The patch of target surface that this binder covers is made largely of loops, with short stretches of helix and strand beside them. It offers an exposed tryptophan, a greasy run of phenylalanine and leucines, a few small polar residues and an arginine. The target is the tail fiber assembly protein from Escherichia coli, and the chain studied here may be one domain of it. The binder is a small protein of 84 residues built from helices.

Target sequence: MNNFKHFTPYTPEDPFVEWASYLISEDGQDWYECQKLFAEDTYKIAYDSDNIVRSIATDVSTLFPLNLSVVEVEMLPEGCDISGRWKYDNGEIVDTHTVEEAQGTA

Starting binder sequence: QFFFYFNFRNNPEYKPFMSLINALVQAAQYPDDEKYIEALAKQVKELPEEIREFIRESVEEVIEEIKENPKLVSVFKKFLELIQ

The two are predicted to dock like this:
């Protein structure tokens, strides 16, 4: 299960496409090269530094994970969206509202 | 789930542009979309002037396709203002 963290802007010395914006992970991997490592039949989840899910795609090439991390998971919970309600936690996607709803949120 | 326009642009040369368009659509769903839109615009402003003009023209074409959705139009027009 691939998890590439903290993509930030950078300018490569030899860009393949001059009009593209480029991102690099904290461990030095280019975003467009990272895309090749993801499986086709997984969900790609972009999440922020608070682990909030910000983007979801089945085709990784549709993501632009500016200031985000990208992880792949095999399944999504029912109703998972990018409203800010869902978090990535240790290989799982969790609904923060389910905890609040069950406890009656005080 | 306004992915109809983005699915029509399956040309490999436009994939980085399509990912940017998808990010704008997603930003429209964020509670604090201004900050994220500004970050996206900053990335585009670092590109050569000719490329920014190409992006502006392409975004204007997208706006024509989504003109019945005023929230998306507002987000895309704000992006255009920021990348001038």
């Amino acid at each position: 299960m691939n998890n590439f963290k903290h993509f930030t802007p950078y300018t490569p010395e030899d860009p393949f496409v001059e009009w593209a914006s480029y991102l690099i992970s904290e461990d030095g991997q280019d975003w467009y090269e990272c895309q090749k490592l993801f499986a086709e039949d997984t969900y790609k989840i972009a999440y922020d530094s608070d682990n909030i899910v910000r983007s979801i795609a089945t085709d990784v090439s549709t993501l632009f994970p500016l200031n985000l991390s990208v992880v792949e998971v095999e399944m999504l919970p029912e109703g998972c969206d990018i409203s800010g309600r869902w978090k990535y936690d240790n290989g799982e996607i969790v609904d923060t509202h389910t905890v609040e709803e069950a406890q009656g949120t005080a | 789930q306004f992915f109809f326009y983005f699915n029509f642009r399956n040309n490999p040369e436009y994939k980085p542009f399509m990912s940017l368009i998808n990010a704008l659509v997603q930003a429209a769903q964020y509670p604090d979309d201004e900050k994220y839109i500004e970050a996206l615009a900053k990335q585009v402003k670092e590109l050569p002037e000719e490329i920014r003009e190409f992006i502006r023209e392409s975004v204007e074409e997208v706006i024509e396709e989504i003109k019945e959705n005023p929230k998306l139009v507002s987000v895309f027009k704000k992006f255009l203002e920021l990348i001038q």

In the starting model, three binder residues, Tyr14, Phe17 and Ile51, pack on the target's Trp19, and Leu47 joins them from a loop. Leu40 rests on the target's Phe64 and Leu66. At another edge, binder Gln26 hydrogen-bonds to target Ser55, while Tyr30 reaches target Arg54. Both the structures and the verdicts below are computed; nobody has measured binding here. We change the protein one step at a time, and each step is compared with the parent sequence, meaning the best design so far. Before reading each verdict, try to guess it from the chemistry.

The first step makes two mutations, Y36F in helix 2 and L47E in the loop that follows it. Predicted affinity is much lower, so the parent sequence stays as it is. In the parent, Tyr36 only grazes target Phe64, Leu66 and Leu68, while Leu47 packs on target Trp19. The model finds no reliable placement for the variant, so its new contacts cannot be read. A likely reason is that L47E puts a charge where a greasy side chain had met an aromatic ring, though the two mutations are not separated.

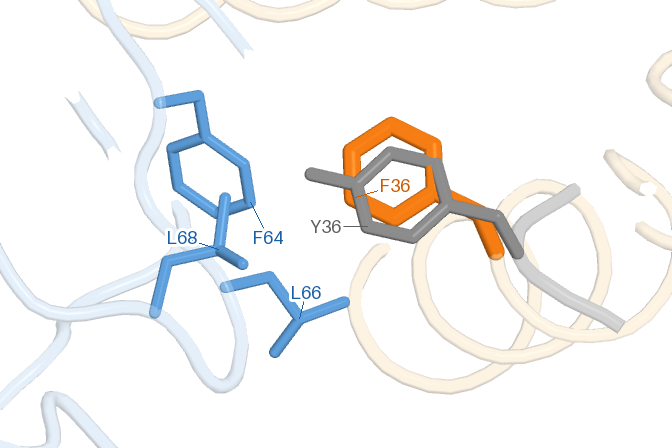
Close-up of Y36F laid onto the earlier design's pose, with the old side chain gray, the new one orange, and target Phe64, Leu66 and Leu68 blue. In every panel, a dashed line is a polar contact in that particular model; the discussion ignores those that don't recur across predictions.

Next come K15R and A23G in helix 1, together with Y36R in helix 2. The set is predicted to be very harmful, and the parent sequence is kept. Lys15 had hydrogen-bonded to target Ser61, Ala23 had lightly touched Phe64, and Tyr36 had skimmed the same phenylalanine and its leucine neighbors. None of the replacements has a pose we can trust. Perhaps a charged arginine at 36 suits that greasy neighborhood poorly, but the blame could lie with any of the three.

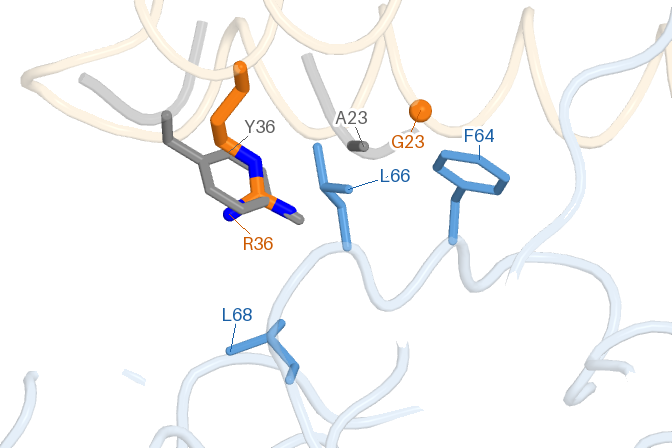
Close-up of Y36R and A23G beside target Phe64, Leu66 and Leu68.

Now take L40H in helix 2 with F54S in helix 3. Computed binding goes down sharply, and the parent sequence carries on unchanged. Leu40 sits against target Phe64 and Leu66, whereas Phe54 has no steady contact with the target. The variant's interface is not confidently modelled. Histidine is more polar than leucine, which may cost packing against two greasy target residues. F54S could also matter inside the binder, and the pair cannot be untangled.

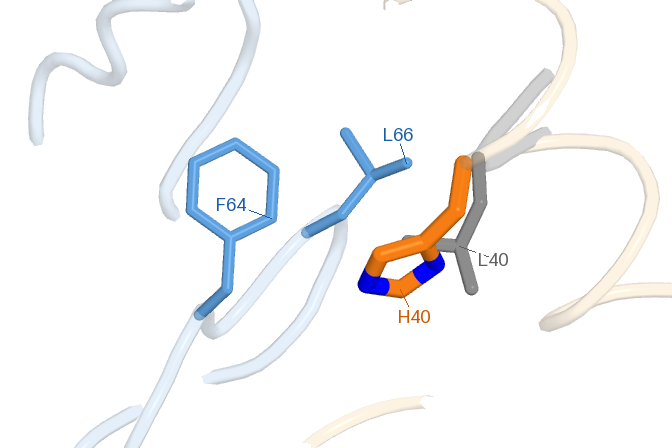
Close-up of L40H beside target Phe64 and Leu66.

The following step combines K15L in helix 1, P48A in a loop and I51V in helix 3. It is computed to be strongly unfavorable, and the parent sequence remains. Lys15 gives a hydrogen bond to target Ser61, Pro48 touches nothing steadily, and Ile51 packs on Trp19. The variant yields no dependable contacts to compare. Leucine cannot make the side-chain hydrogen bond that lysine can, which is one plausible cost among three changes.

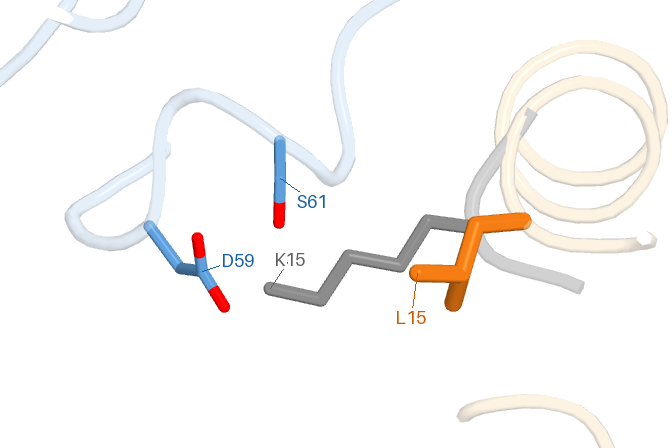
Close-up of K15L beside target Asp59 and Ser61.

P16L, in helix 1, is tested alone. Predicted affinity is lower, though this drop is not among the severe ones, and the parent sequence stays. Pro16 packs on target Ala20 and Tyr32. Where leucine would settle is uncertain in the model. Leucine is bulkier and more flexible than proline's compact ring, so it may fit less neatly between a small residue and an aromatic one.

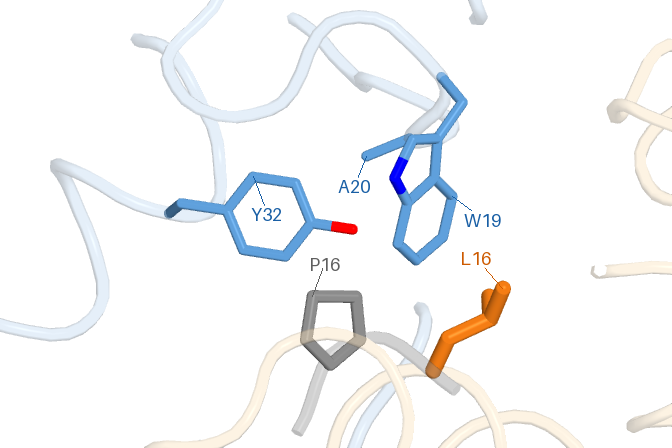
Close-up of P16L beside target Trp19, Ala20 and Tyr32.

Y14R in helix 1 is paired with I51V in helix 3. The pair is predicted to be very harmful, and neither mutation is carried forward. Both original residues pack on target Trp19, so this step alters two sides of the same contact. The model gives no trustworthy view of what replaces them. Losing the aromatic ring at 14 is a reasonable suspect, but this step alone cannot separate it from I51V.

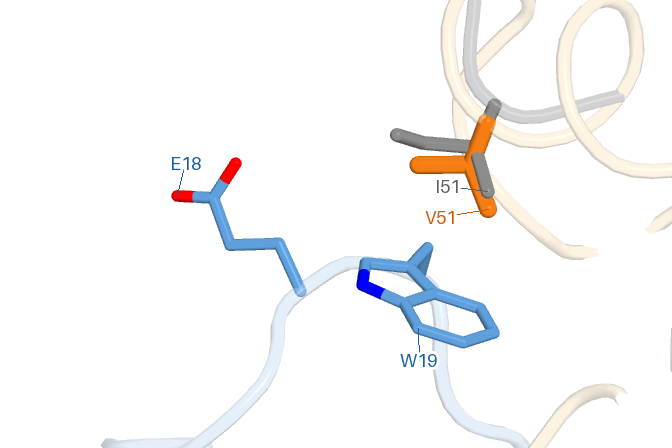
Close-up of I51V laid onto the earlier design's pose, beside target Glu18 and Trp19.

Consider Y30S, a single mutation in the loop after helix 1. Computed binding falls a long way, and the parent sequence holds. Tyr30 packs on target Arg54 and its side chain hydrogen-bonds to that residue's backbone. The serine variant has no well-defined pose. Serine still carries a hydroxyl, but it is much shorter, so it probably cannot cover the arginine as tyrosine does.

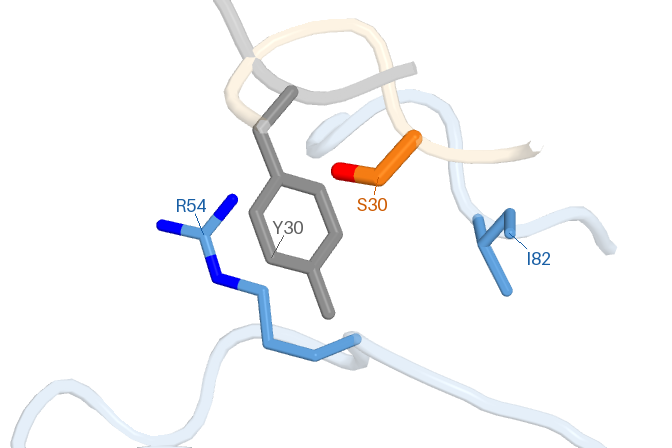
Close-up of Y30S beside target Arg54 and Ile82.

Position 36 returns with Y36W, accompanied by F54I in helix 3. Predicted affinity is again much lower, and the parent sequence does not change. Tyr36 has only light contact with target Phe64, Leu66 and Leu68, and Phe54 has no lasting one. No clear interface emerges for the variant. Tryptophan keeps an aromatic character but is larger than tyrosine, so crowding is possible. The contacts do not settle which mutation matters.

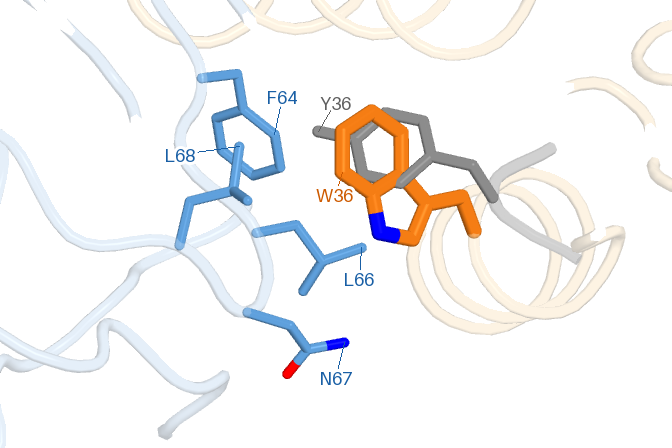
Close-up of Y36W beside target Phe64, Leu66, Asn67 and Leu68.

Three mutations arrive together: Y14S and Q26Y in helix 1, and P31D in the loop after it. As a group they are computed to be unfavorable, and the parent sequence is retained. Tyr14 packs on target Trp19, Gln26 hydrogen-bonds to Ser55 and packs on Ile82, and Pro31 just brushes Ser83. The replacements cannot be placed with confidence. Serine at 14 is too small to offer the same cover to a tryptophan, which may explain part of the loss.

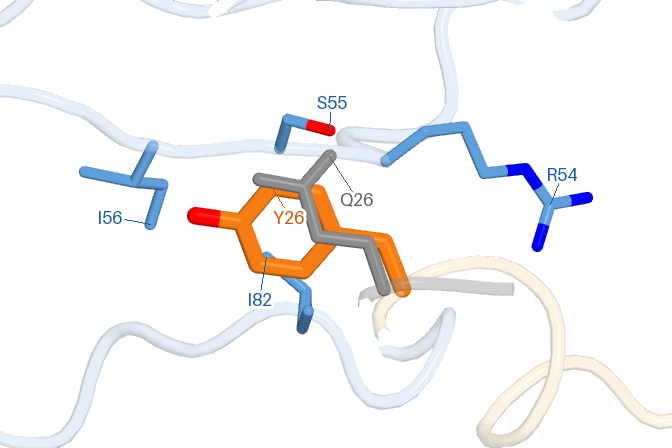
Close-up of Q26Y beside target Arg54, Ser55, Ile56 and Ile82.

Y14R now appears without a partner. It is predicted to be very harmful by itself, and the parent sequence stays in place. This is a useful control, because the earlier pairing with I51V left the cause open. Tyr14 lays an aromatic side chain on target Trp19. The arginine's own position is unclear in the model, but swapping a ring for a flexible charged chain likely weakens that packing.

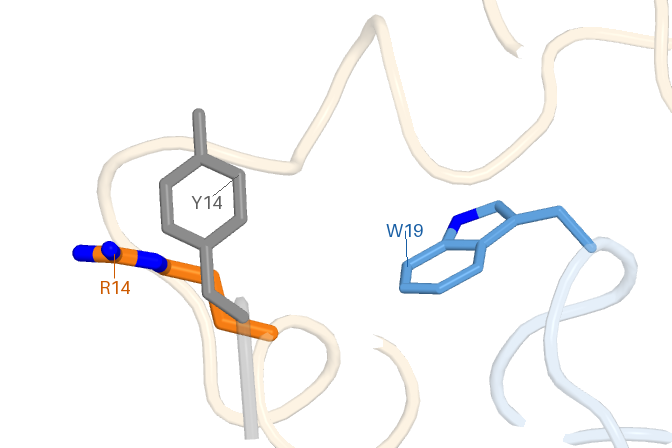
Close-up of Y14R beside target Trp19.

S19I is another single mutation, in the middle of helix 1. Computed binding drops heavily, so serine remains in the parent sequence. Ser19 packs on target Thr62 and Phe64, and no confident arrangement is found for the isoleucine. Isoleucine is greasier, which might sound attractive beside a phenylalanine, but it is also much larger. The likeliest problem is lack of room.

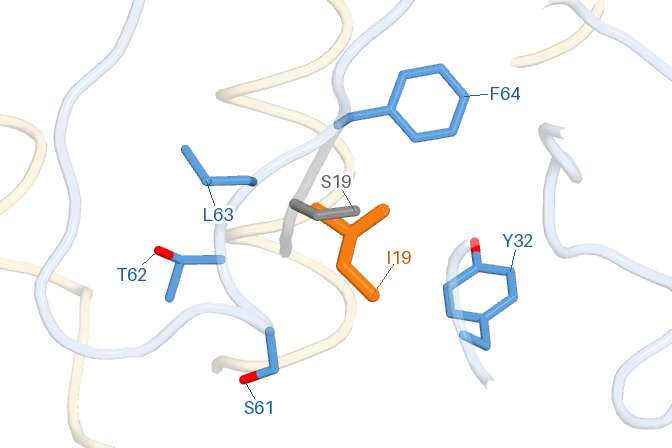
Close-up of S19I beside target Tyr32, Ser61, Thr62, Leu63 and Phe64.

The same position is tried with S19A, alongside I51P in helix 3. Predicted affinity is higher, and both mutations enter the parent sequence. Ala19 keeps the packing on target Thr62 and Phe64 and adds Leu63, while Pro51 still packs on Trp19. Alanine is small and nonpolar, which plausibly suits this close, greasy spot. The contacts do not show what proline adds, and the gain belongs to the pair.

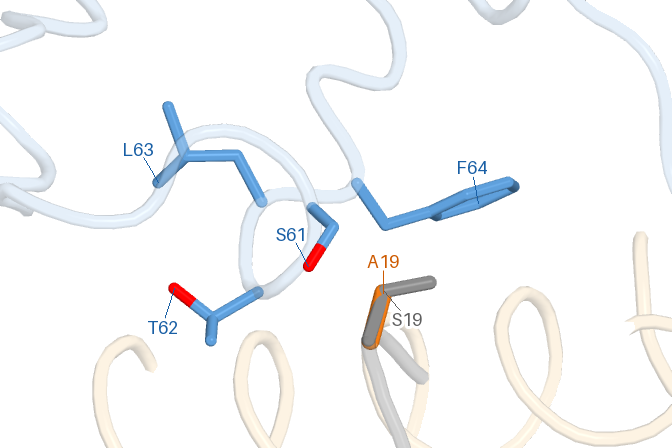
Close-up of S19A beside target Ser61, Thr62, Leu63 and Phe64.

Building on that, a step introduces F17I in helix 1 with Y30R and D32E in the following loop. The trio is predicted to be helpful, and all three are carried forward. Ile17 keeps the packing on target Trp19. Arg30 packs on Arg54 and Ser83 and hydrogen-bonds to the backbone of Arg54 and Ile82, despite sitting near a like charge. Glu32 forms a salt bridge with Arg54, as does the unchanged Asp33. Elsewhere, Gln43 gains a hydrogen bond to Ser21, and Leu47 packs on it. The acidic residues may offset the crowding of positive charge, but no single mutation can claim the gain.

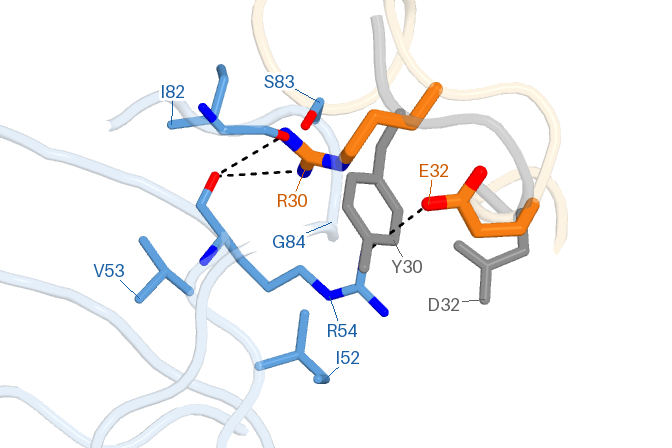
Close-up of Y30R and D32E beside target Ile52, Val53, Arg54, Ile82, Ser83 and Gly84.

Q26D, in helix 1, is made alone. It is computed to be favorable, and aspartate joins the parent sequence. Like glutamine before it, Asp26 hydrogen-bonds to target Ser55 and packs on Ile82. Gln29 now packs on Ile82 too, and Gln43 on Phe64. Against this, Arg30 loses its hydrogen bond to the backbone of Arg54, Asp33 loses its salt bridge there, and Leu47 leaves Ser21. A negative charge may suit a region that includes Arg54, but the mixed contacts do not fully explain the benefit.

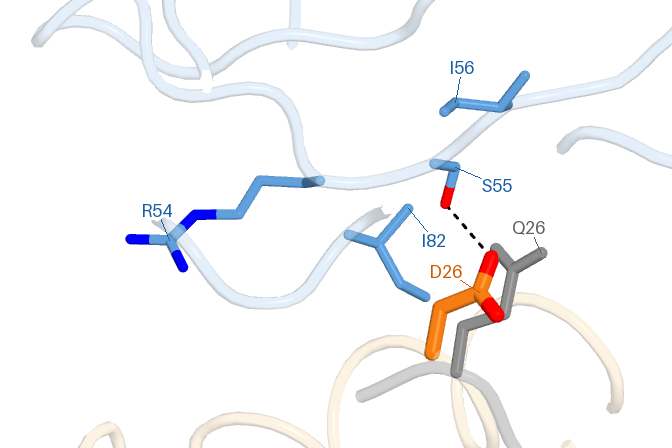
Close-up of Q26D beside target Arg54, Ser55, Ile56 and Ile82.

Y14K in helix 1 is then combined with Y36E in helix 2. Computed binding goes down, and the parent sequence is untouched. Lys14 still packs on target Trp19. In the current parent, Tyr36 hydrogen-bonds to the backbone of Leu66 and packs on Leu66 and Leu68; Glu36 only grazes Arg54 and Leu68. New contacts appear, including a hydrogen bond from Lys15 to Ser61 and a salt bridge from Asp33 to Arg54, yet they do not make up the difference. Losing tyrosine's packing on the leucines is a likely cost, though Y14K may share in it.

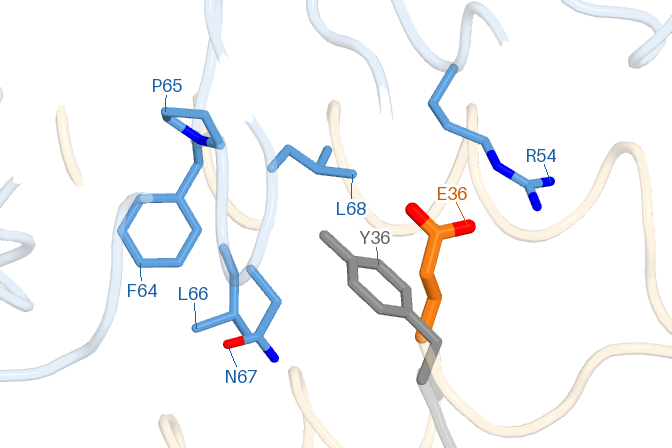
Close-up of Y36E beside target Arg54, Phe64, Pro65, Leu66, Asn67 and Leu68.

L20V is a modest single trim in helix 1. Predicted affinity is lower, and leucine stays in the parent sequence. Both Leu20 and Val20 pack on target Phe64, so the contact survives in name. Ala19 gains packing on Phe64 and Asp33 regains a salt bridge with Arg54, while Gln43 lets go of Phe64. Valine is smaller, and probably fills the space beside the phenylalanine less well.

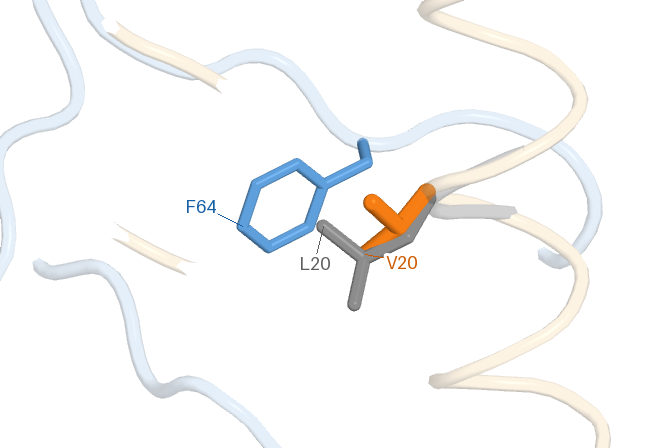
Close-up of L20V beside target Phe64.

L20V is tried again, now with Y36E in helix 2 and S58I in helix 3. The combination is predicted to be harmful, and the parent sequence stands. Val20 still packs on target Phe64, and residue 58 has no steady target contact before or after. Glu36 this time forms a salt bridge with Arg54 but gives up its contacts with Leu66 and Leu68. Gln43 also loses its hydrogen bond to Ser21 and its packing on Phe64. One new charge pair apparently does not repay the lost greasy contact, although L20V already lowers the prediction alone.

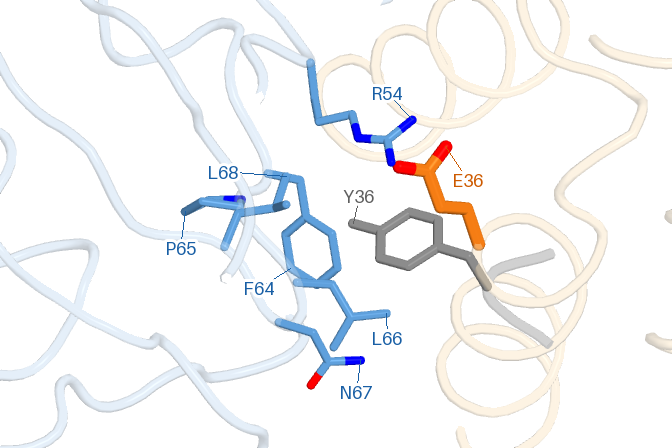
Close-up of Y36E, in the variant that also carries L20V and S58I, beside target Arg54, Phe64, Pro65, Leu66, Asn67 and Leu68.

The best design is therefore the parent sequence reached with Q26D. It carries F17I, S19A, Q26D, Y30R, D32E and I51P, and its predicted affinity is far higher than that of the starting binder.

Final binder sequence: QFFFYFNFRNNPEYKPIMALINALVDAAQRPEDEKYIEALAKQVKELPEEPREFIRESVEEVIEEIKENPKLVSVFKKFLELIQ

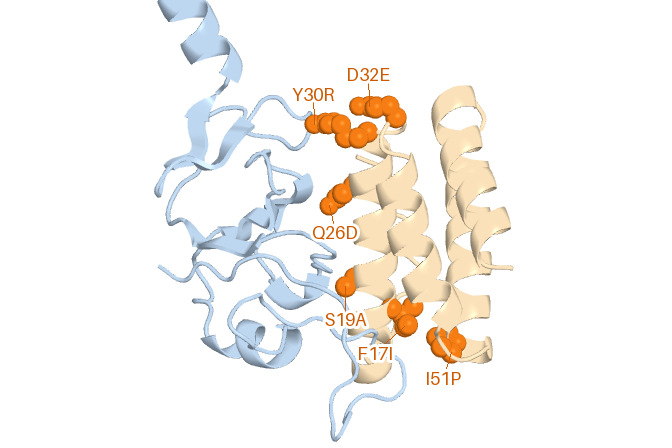
The whole final complex, with the target pale blue, the binder pale orange, and the side chains that differ from the start shown as orange spheres.

What, then, does this target want from a binder, as far as the predictions can tell? Around target Trp19 they favor a mostly greasy cover: Tyr14, Ile17 and Pro51 all pack there. Arginine at 14 is harmful even alone; serine and lysine there appear only in losing combinations. Ile17 and Pro51 each arrived with other mutations, so their own worth is unproven.

Along target Phe64, Leu66 and Leu68, the predictions favor Leu20, Tyr36 and Leu40. Shortening Leu20 to valine costs predicted affinity by itself. Phenylalanine, arginine, tryptophan and glutamate at 36 all lose, but always with partners, so keeping tyrosine is sensible rather than proven. Beside Thr62 and Leu63, position 19 should stay small: isoleucine alone is harmful, while alanine belongs to a winning pair. Pro16, between Ala20 and Tyr32, is best left alone.

Near target Arg54, position 30 seems to need a side chain with reach. Serine fails alone, while arginine succeeds in company with F17I and D32E. Aspartate at 26, next to Ser55 and Ile82, is the one favorable mutation tested singly. The general lesson is to match greasy with greasy, keep tight spots small, and not expect a new salt bridge to pay for lost packing.